The target is a Rieske domain-containing protein from Alphaproteobacteria. The binding site is mostly loop, with hydrophobic side chains flanked by histidines and acidic residues.

Target sequence: MAWHAVAKAEDVAEGTVRAASAAGIMLALYRIDGAFYATSDVCTHAFALLSDGYLDGDCIECPIHQALFHVPTGEVRSEPASVPLKTYPIRLEGDTLMVEIAED

The starting design, a 94-residue minibinder: SRNILKPQARFMQRYKGINKEHAKMLKNQLDEYFEEIVKNKESREYIEESLKEAKEALEMAQKMVKDGEYNKEVAEMIVKNIKEFIEKLEKLLQ

Folding the sequences together gives this model.
């Protein structure tokens, strides 16, 4: 497990989602009620990236089929999705967001 | 009808790990999008814009076939899927 710099906190505005990457993993970064989250950017249901979707509260909507995922846990919140998102630990070090990714 | 072609093009551009399951998702989504265009009786202008975007997506998929970072068989499936969708749109405009 290793921590990777993925973005500056100022680049992830409240109520937004932003694409990032680290260690060959495509990530979506979120700022929700002042807290940061990270999930896979690859939708489990559709040919799409979640960073192109719509953040509604603490759920991310896929841009194609309106599938909803709970960002903090990755859990599916609506059909047609059925497979949860992978989530990643994220923390703020100074002004930099760090995401923990398994080495391997 | 919600435009799905730009998100699909961005997915192709950015995700090198596209596999056969993703190609199947693409085909299903394009088939559904086509049916929505017909059902909603979208304007000729809407169909023409969709066709332009589909042709841009096709160009990207054709580059994926030659790009060693993508699975070639999967990229060829994606090319076929987009070509079929384009043909359907062109028939609507005839």
């Amino acid at each position: 497990m290793a921590w990777h710099a993925v973005a500056k906190a100022e680049d992830v505005a409240e109520g937004t989602v932003r694409a990032a990457s680290a260690a060959g993993i495509m990530l979506a970064l979120y700022r929700i009620d002042g807290a940061f989250y990270a999930t896979s950017d690859v939708c489990t249901h559709a040919f799409a990236l979640l960073s192109d979707g719509y953040l509604d509260g603490d759920c991310i909507e896929c841009p194609i089929h309106q599938a909803l995922f709970h960002v903090p846990t990755g859990e599916v919140r609506s059909e047609p999705a059925s497979v949860p998102l992978k989530t990643y630990p994220i923390r703020l070090e100074g002004d930099t967001l760090m995401v923990e990714i398994a080495e391997d | 009808s919600r435009n799905i072609l730009k998100p699909q093009a961005r997915f192709m551009q950015r995700y090198k790990g596209i596999n056969k399951e993703h190609a199947k998702m693409l085909k299903n989504q394009l088939d559904e999008y086509f049916e929505e265009i017909v059902k909603n009786k979208e304007s000729r202008e809407y169909i023409e814009e969709s066709l332009k975007e589909a042709k841009e997506a096709l160009e990207m998929a054709q580059k994926m076939v030659k790009d060693g970072e993508y699975n070639k068989e999967v990229a060829e499936m994606i090319v076929k899927n987009i070509k079929e969708f384009i043909e359907k749109l062109e028939k609507l405009l005839q």

All structures are computed, and each change in binding is a model's estimate for that variant's interface, not a measurement. Each step edits the parent, the best design so far. Edited residues are always the binder's.

## Step 1

Problem: What do Phe11→His and Leu26→Val do?

Solution: They are expected to reduce affinity sharply, and no reliable complex emerges. The parent's Phe11, in helix 1, covers the target's Val42, Phe47, Ala48 and Leu49; Leu26, in helix 2, also meets Phe47. A polar ring and a shorter chain may both cover this patch poorly.

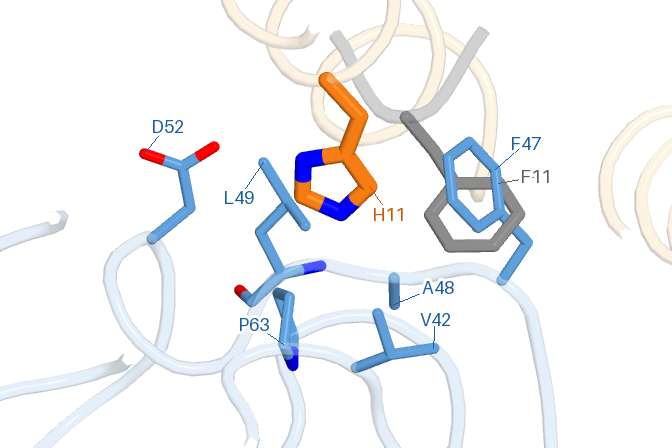
Phe11→His near target Val42, Phe47 and Leu49, with the old side chain gray, the new orange and the target blue. Throughout, dashed lines are the polar contacts of just the one model drawn; the discussion ignores those that don't recur across predictions.

## Step 2

Problem: How do Ile4→Val, Gln8→Thr and Gln29→Lys fare?

Solution: A large drop in affinity is expected, with the binder's placement uncertain. All three original residues touch the target's Ile64. Two edits shorten the reach, and the third brings positive charge near target His65; any could be responsible.

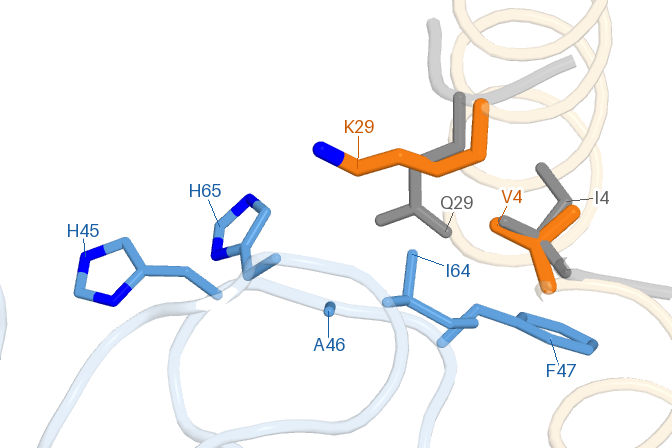
Gln29→Lys and Ile4→Val near target Ile64 and His65.

## Step 3

Problem: What follows from Phe11→Gln, Arg14→Asn and His22→Pro?

Solution: The trio is expected to reduce affinity greatly, leaving no dependable pose. Short or polar replacements may uncover the target's Leu49, while proline could disrupt helix 2 where His22 meets target Phe47.

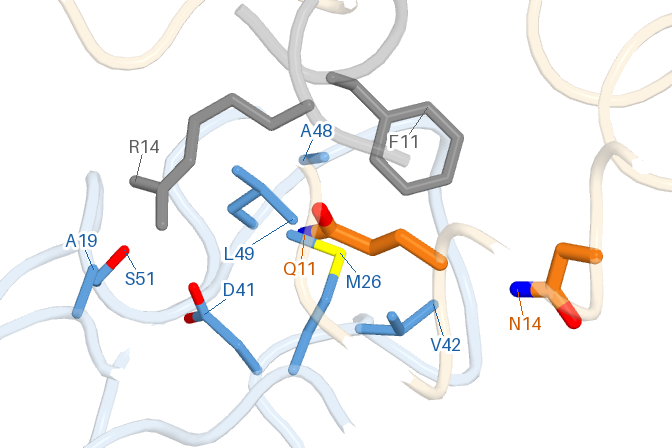
Phe11→Gln and Arg14→Asn, overlaid on the parent's pose near target Val42 and Leu49.

## Step 4

Problem: What about Arg14→Gln with Gln29→Asp?

Solution: This pair is expected to enhance affinity and becomes the parent. Gln14 keeps the contact with target Leu49. Asp29 gives up target Ala46 but gains hydrogen bonds to His65 and the Phe47 backbone. Its carboxylate, a good acceptor, plausibly helps, though neither edit is tested alone.

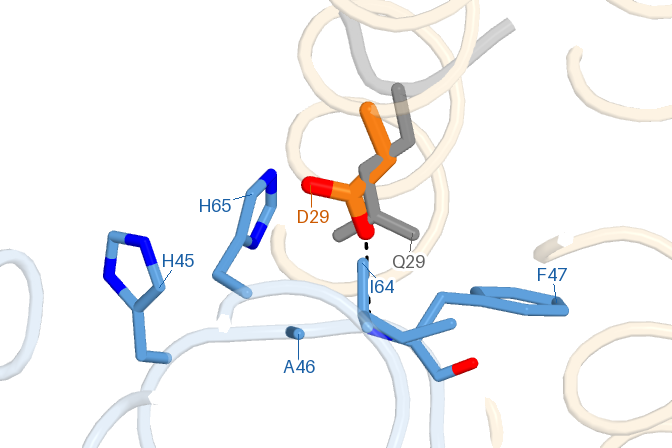
Gln29→Asp beside target Phe47 and His65.

## Step 5

Problem: How does the design take Arg10→Tyr, Ile18→Lys and His22→Leu?

Solution: Affinity is expected to fall steeply, and the model cannot place the binder convincingly. Tyrosine cannot reproduce Arg10's salt bridge to target Asp52. Ile18 and His22 both rest against target Phe47, whose ring may dislike a nearby charge or an altered fit.

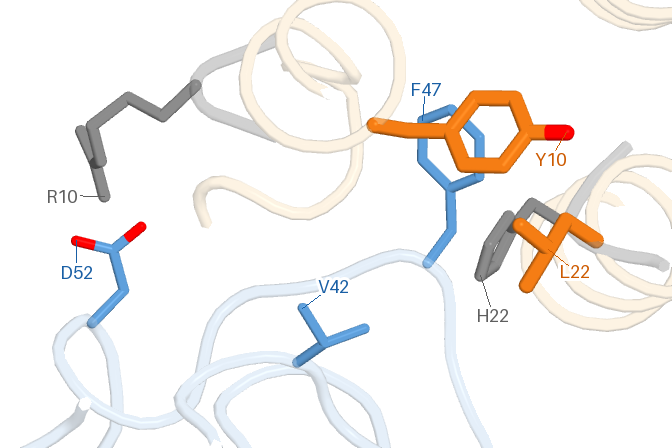
Arg10→Tyr and His22→Leu, overlaid on the parent's pose near target Asp52 and Phe47.

## Step 6

Problem: What comes of Gln8→Arg, His22→Tyr and Asp29→Gln?

Solution: Together they are expected to reduce affinity markedly, with no trustworthy complex. Two larger side chains may crowd the target's Phe47, and reverting position 29 probably sacrifices the aspartate's hydrogen bonds.

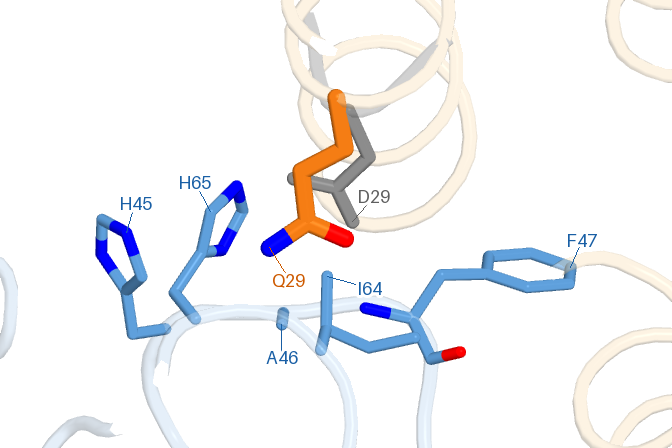
Asp29→Gln, overlaid on the parent's pose near target Phe47 and His65.

## Step 7

Problem: What does Arg10→Leu do alone?

Solution: It is expected to reduce affinity severely. Leucine still touches the target's Asp52, but the salt bridge is gone. Contact alone seems insufficient here: the carboxylate appears to need a charged partner.

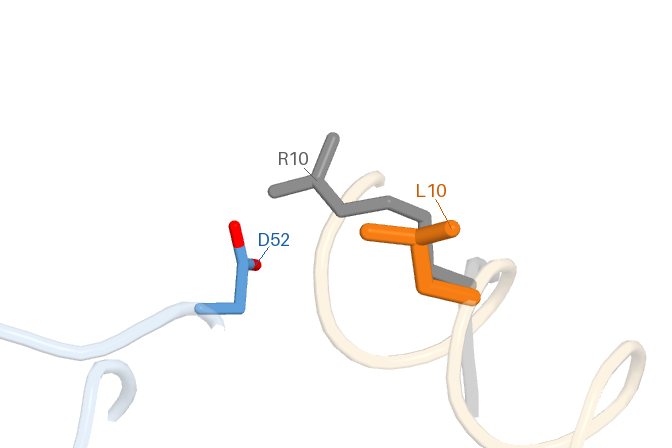
Arg10→Leu beside target Asp52.

## Step 8

Problem: How do Phe11→Trp and Leu26→Phe compare with the parent?

Solution: Much lower affinity is expected, and the pose is unresolved. Both positions already touch the target's Phe47, so extra bulk may not fit, however hydrophobic it is.

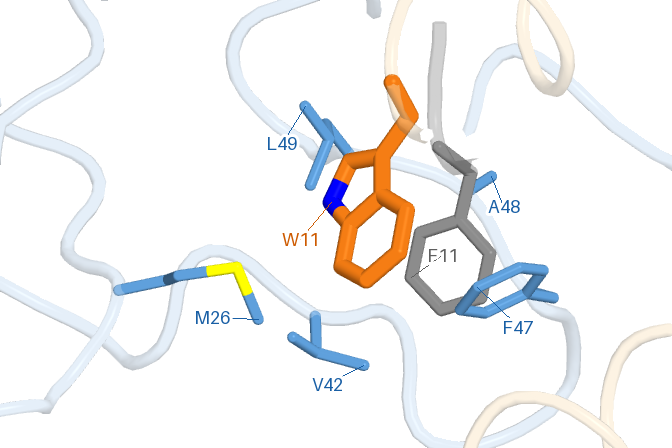
Phe11→Trp near target Val42, Phe47 and Leu49.

## Step 9

Problem: What happens with Phe11→Met and Gln14→Ile?

Solution: The edits are expected to enhance affinity, and both carry forward. Met11 loses the target's Val42 but keeps Phe47, Ala48 and Leu49, while Ile14 reaches Met26 as well as Leu49. A flexible nonpolar chain beside a branched one may fit this patch better, even though Asp29's hydrogen bond to target His65 lapses.

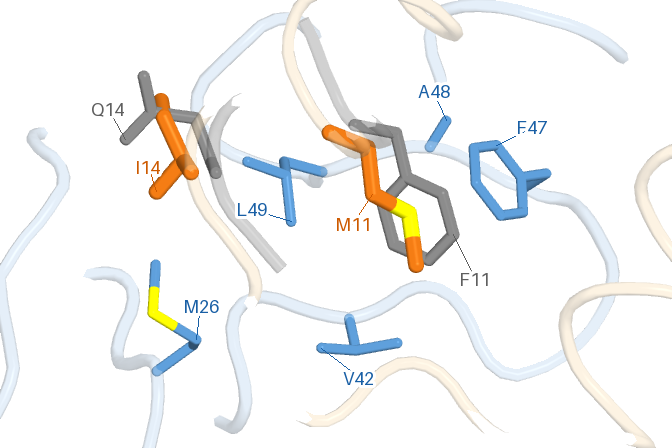
Phe11→Met and Gln14→Ile against target Met26, Phe47 and Leu49.

## Step 10

Problem: What is the effect of Arg2→Gln and Ile18→Pro, both in loops?

Solution: They are expected to reduce affinity. Gln2 hydrogen-bonds to the target's backbone at Pro63 instead of Cys62, and loses the salt bridge to Glu61. Pro18 only grazes target Phe47, which isoleucine lay against. Either loss could matter.

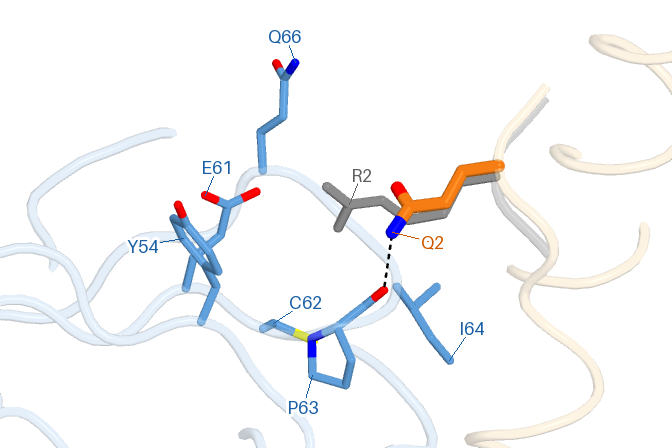
Arg2→Gln near target Glu61, Cys62 and Pro63.

## Step 11

Problem: Where do Arg10→Gly and Met11→Lys lead?

Solution: The expected result is far weaker affinity, without a credible pose. Glycine removes the partner of target Asp52 and may loosen helix 1. Lysine resembles methionine in shape but brings charge to the hydrophobic patch around target Leu49.

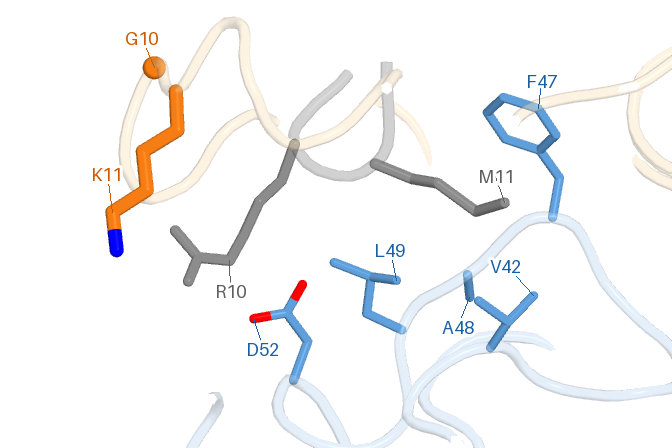
Met11→Lys and Arg10→Gly, overlaid on the parent's pose near target Leu49 and Asp52.

## Step 12

Problem: What does Glu53→Asp change?

Solution: It is expected to leave affinity about the same, so the parent stays. This helix 3 position keeps its charge and makes no lasting target contact with either side chain.

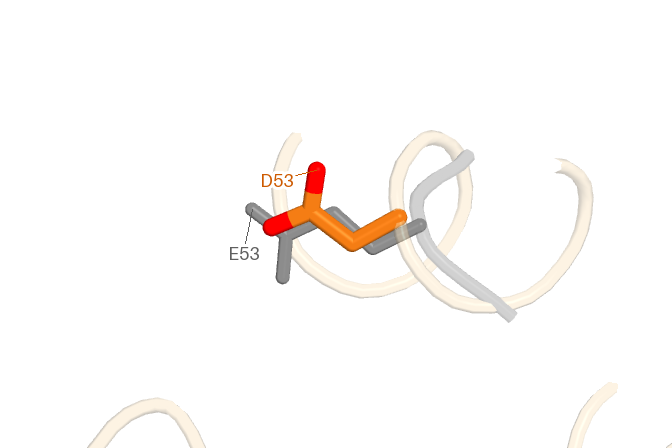
Glu53→Asp, with no target residue close enough to draw.

## Step 13

Problem: How does Gln8→Ile fare in helix 1?

Solution: This single edit is expected to enhance affinity and is kept. Both side chains touch the target's Phe47 and Ile64, but a hydrocarbon probably suits those neighbors better than an amide. Elsewhere, Arg2 regains a contact with target Tyr54, and Asp29 recovers its hydrogen bond to His65.

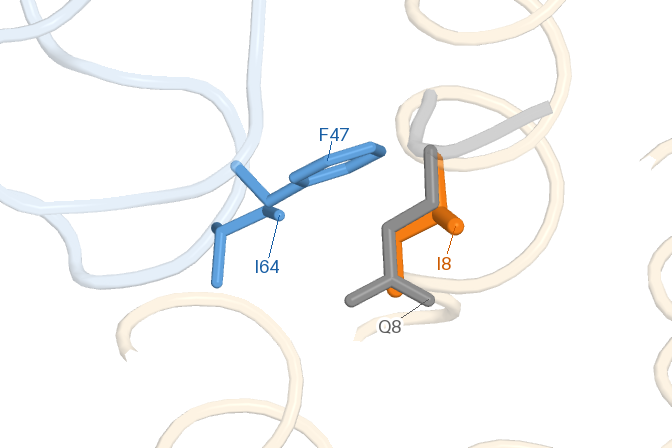
Gln8→Ile beside target Phe47 and Ile64.

## Step 14

Problem: What do Pro7→Ala and Leu26→Phe bring?

Solution: They are expected to reduce affinity heavily, and no binding mode is clear. Alanine removes the ring that rests on target Pro63. Phe26 may crowd target Phe47, as suspected in step 8, but again has a companion edit.

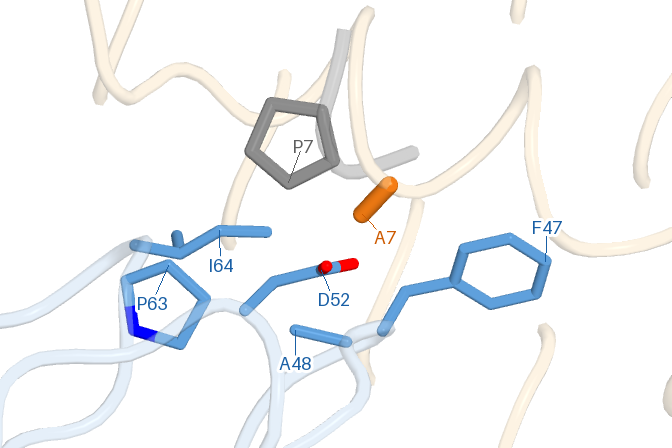
Pro7→Ala, overlaid on the parent's pose near target Pro63 and Ile64.

## Step 15

Problem: What results from Arg2→Leu and Met25→Leu?

Solution: A major loss of affinity is expected. Leu2 forfeits all of arginine's steady target contacts: the Glu61 salt bridge, backbone hydrogen bonds to Cys62 and Pro63, and packing against Tyr54 and Gln66. Leu25 keeps target His45 and Ala46 and adds Phe47, while Met11 loses Leu49. Position 2 is the likelier cause.

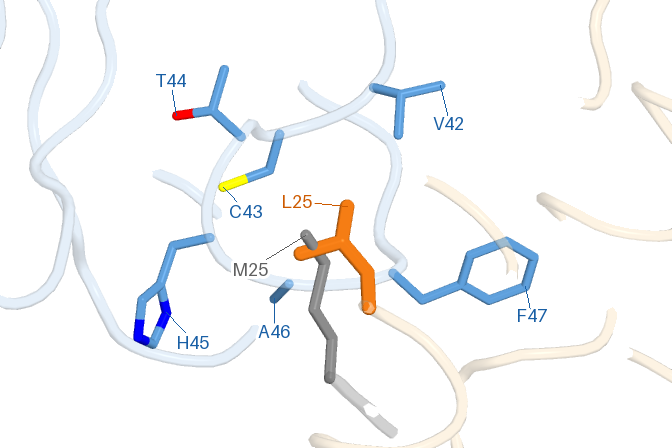
Met25→Leu near target His45, Ala46 and Phe47.

## Step 16

Problem: How do Met11→His, Met25→Phe and Leu26→Val combine?

Solution: The set is expected to reduce affinity drastically, leaving the pose in doubt. His11 and Val26 repeat step 1 and may again cover target Phe47 poorly. Phe25 also puts a rigid ring where methionine met target His45 and Ala46.

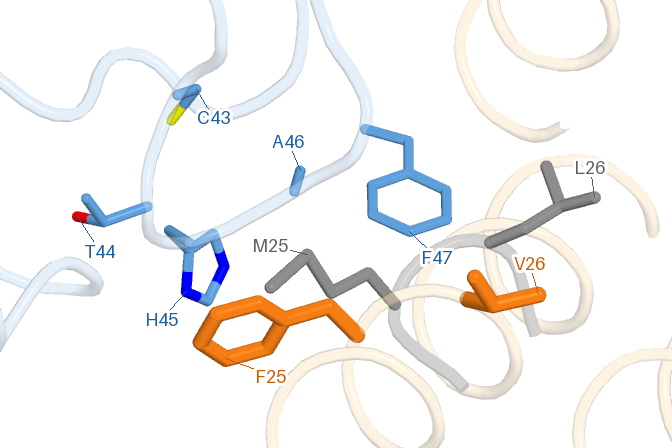
Met25→Phe and Leu26→Val near target His45, Ala46 and Phe47.

## Step 17

Problem: What does His22→Val do by itself?

Solution: Affinity is expected to drop substantially. Valine keeps the target's Phe47 and adds Val42, so local contacts do not explain the result. Farther off, Arg2 loses target Tyr54 and its hydrogen bond to the Cys62 backbone, perhaps reflecting a shifted binder.

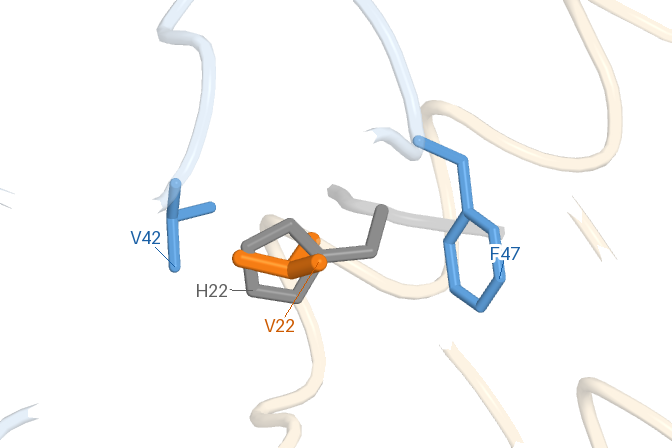
His22→Val beside target Val42 and Phe47.

## Step 18

Problem: What is the outcome of Ala9→Leu, Ile14→Arg and Met60→Phe?

Solution: These edits are expected to enhance affinity and are retained. Arg14 gives up the target's Met26, keeps Leu49 and forms a salt bridge to Asp52, which the starting arginine did not. Positions 9 and 60 have no steady target contact before or after. The bridge is a plausible cause, but indirect effects cannot be excluded.

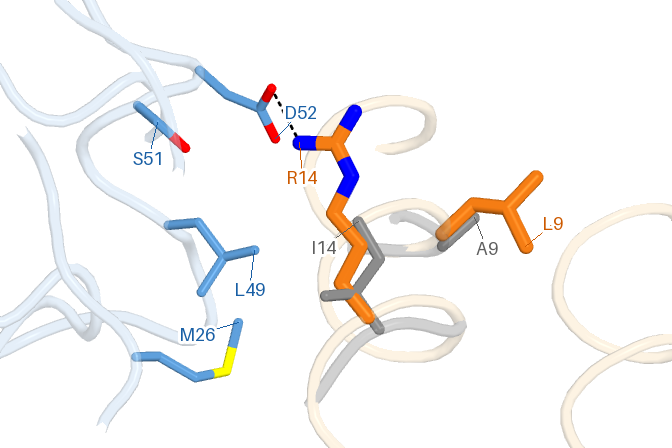
Ile14→Arg and Ala9→Leu, with target Met26, Leu49 and Asp52.

## What the predictions favor

The best design comes from step 18 and is predicted to bind far better than the start, with a confidently modelled interface. It carries Gln8→Ile, Ala9→Leu, Phe11→Met, Gln29→Asp and Met60→Phe; position 14 is arginine again.

Final sequence: SRNILKPILRMMQRYKGINKEHAKMLKNDLDEYFEEIVKNKESREYIEESLKEAKEALEFAQKMVKDGEYNKEVAEMIVKNIKEFIEKLEKLLQ

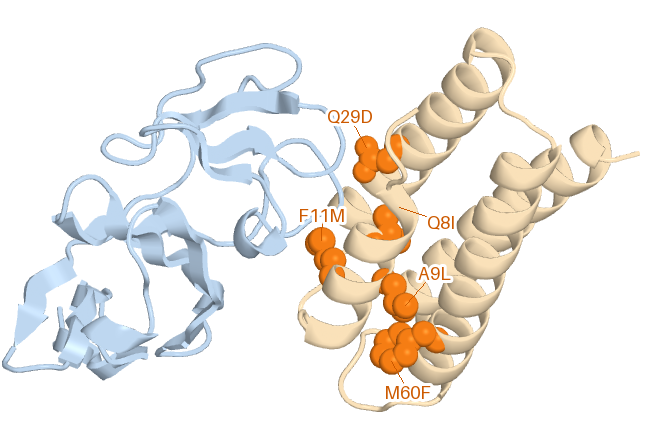
The whole final complex, with the target pale blue, the binder pale orange and side chains that differ from the start as orange spheres.

The predictions favor a close, largely nonpolar collar around the target's Phe47, made of binder Ile8, Met11, Met12, Ile18, His22, Leu26 and Ile78. Single edits support isoleucine over glutamine at 8 and histidine over valine at 22. Binder Ile4 and Pro7 cover target Ile64 and Pro63.

Around this core, they favor polar partners: binder Arg2 for target Glu61 and the nearby backbone, Asp29 for His65 and the Phe47 backbone, and arginine for Asp52. Binder Arg10 supplies that last salt bridge early on; in the final design Arg14 does, with Arg10 still in contact.

They disfavor removing the charge at binder position 2 or 10, polar or oversized residues at 11, and resizing Leu26, although most of these warnings come from combined edits.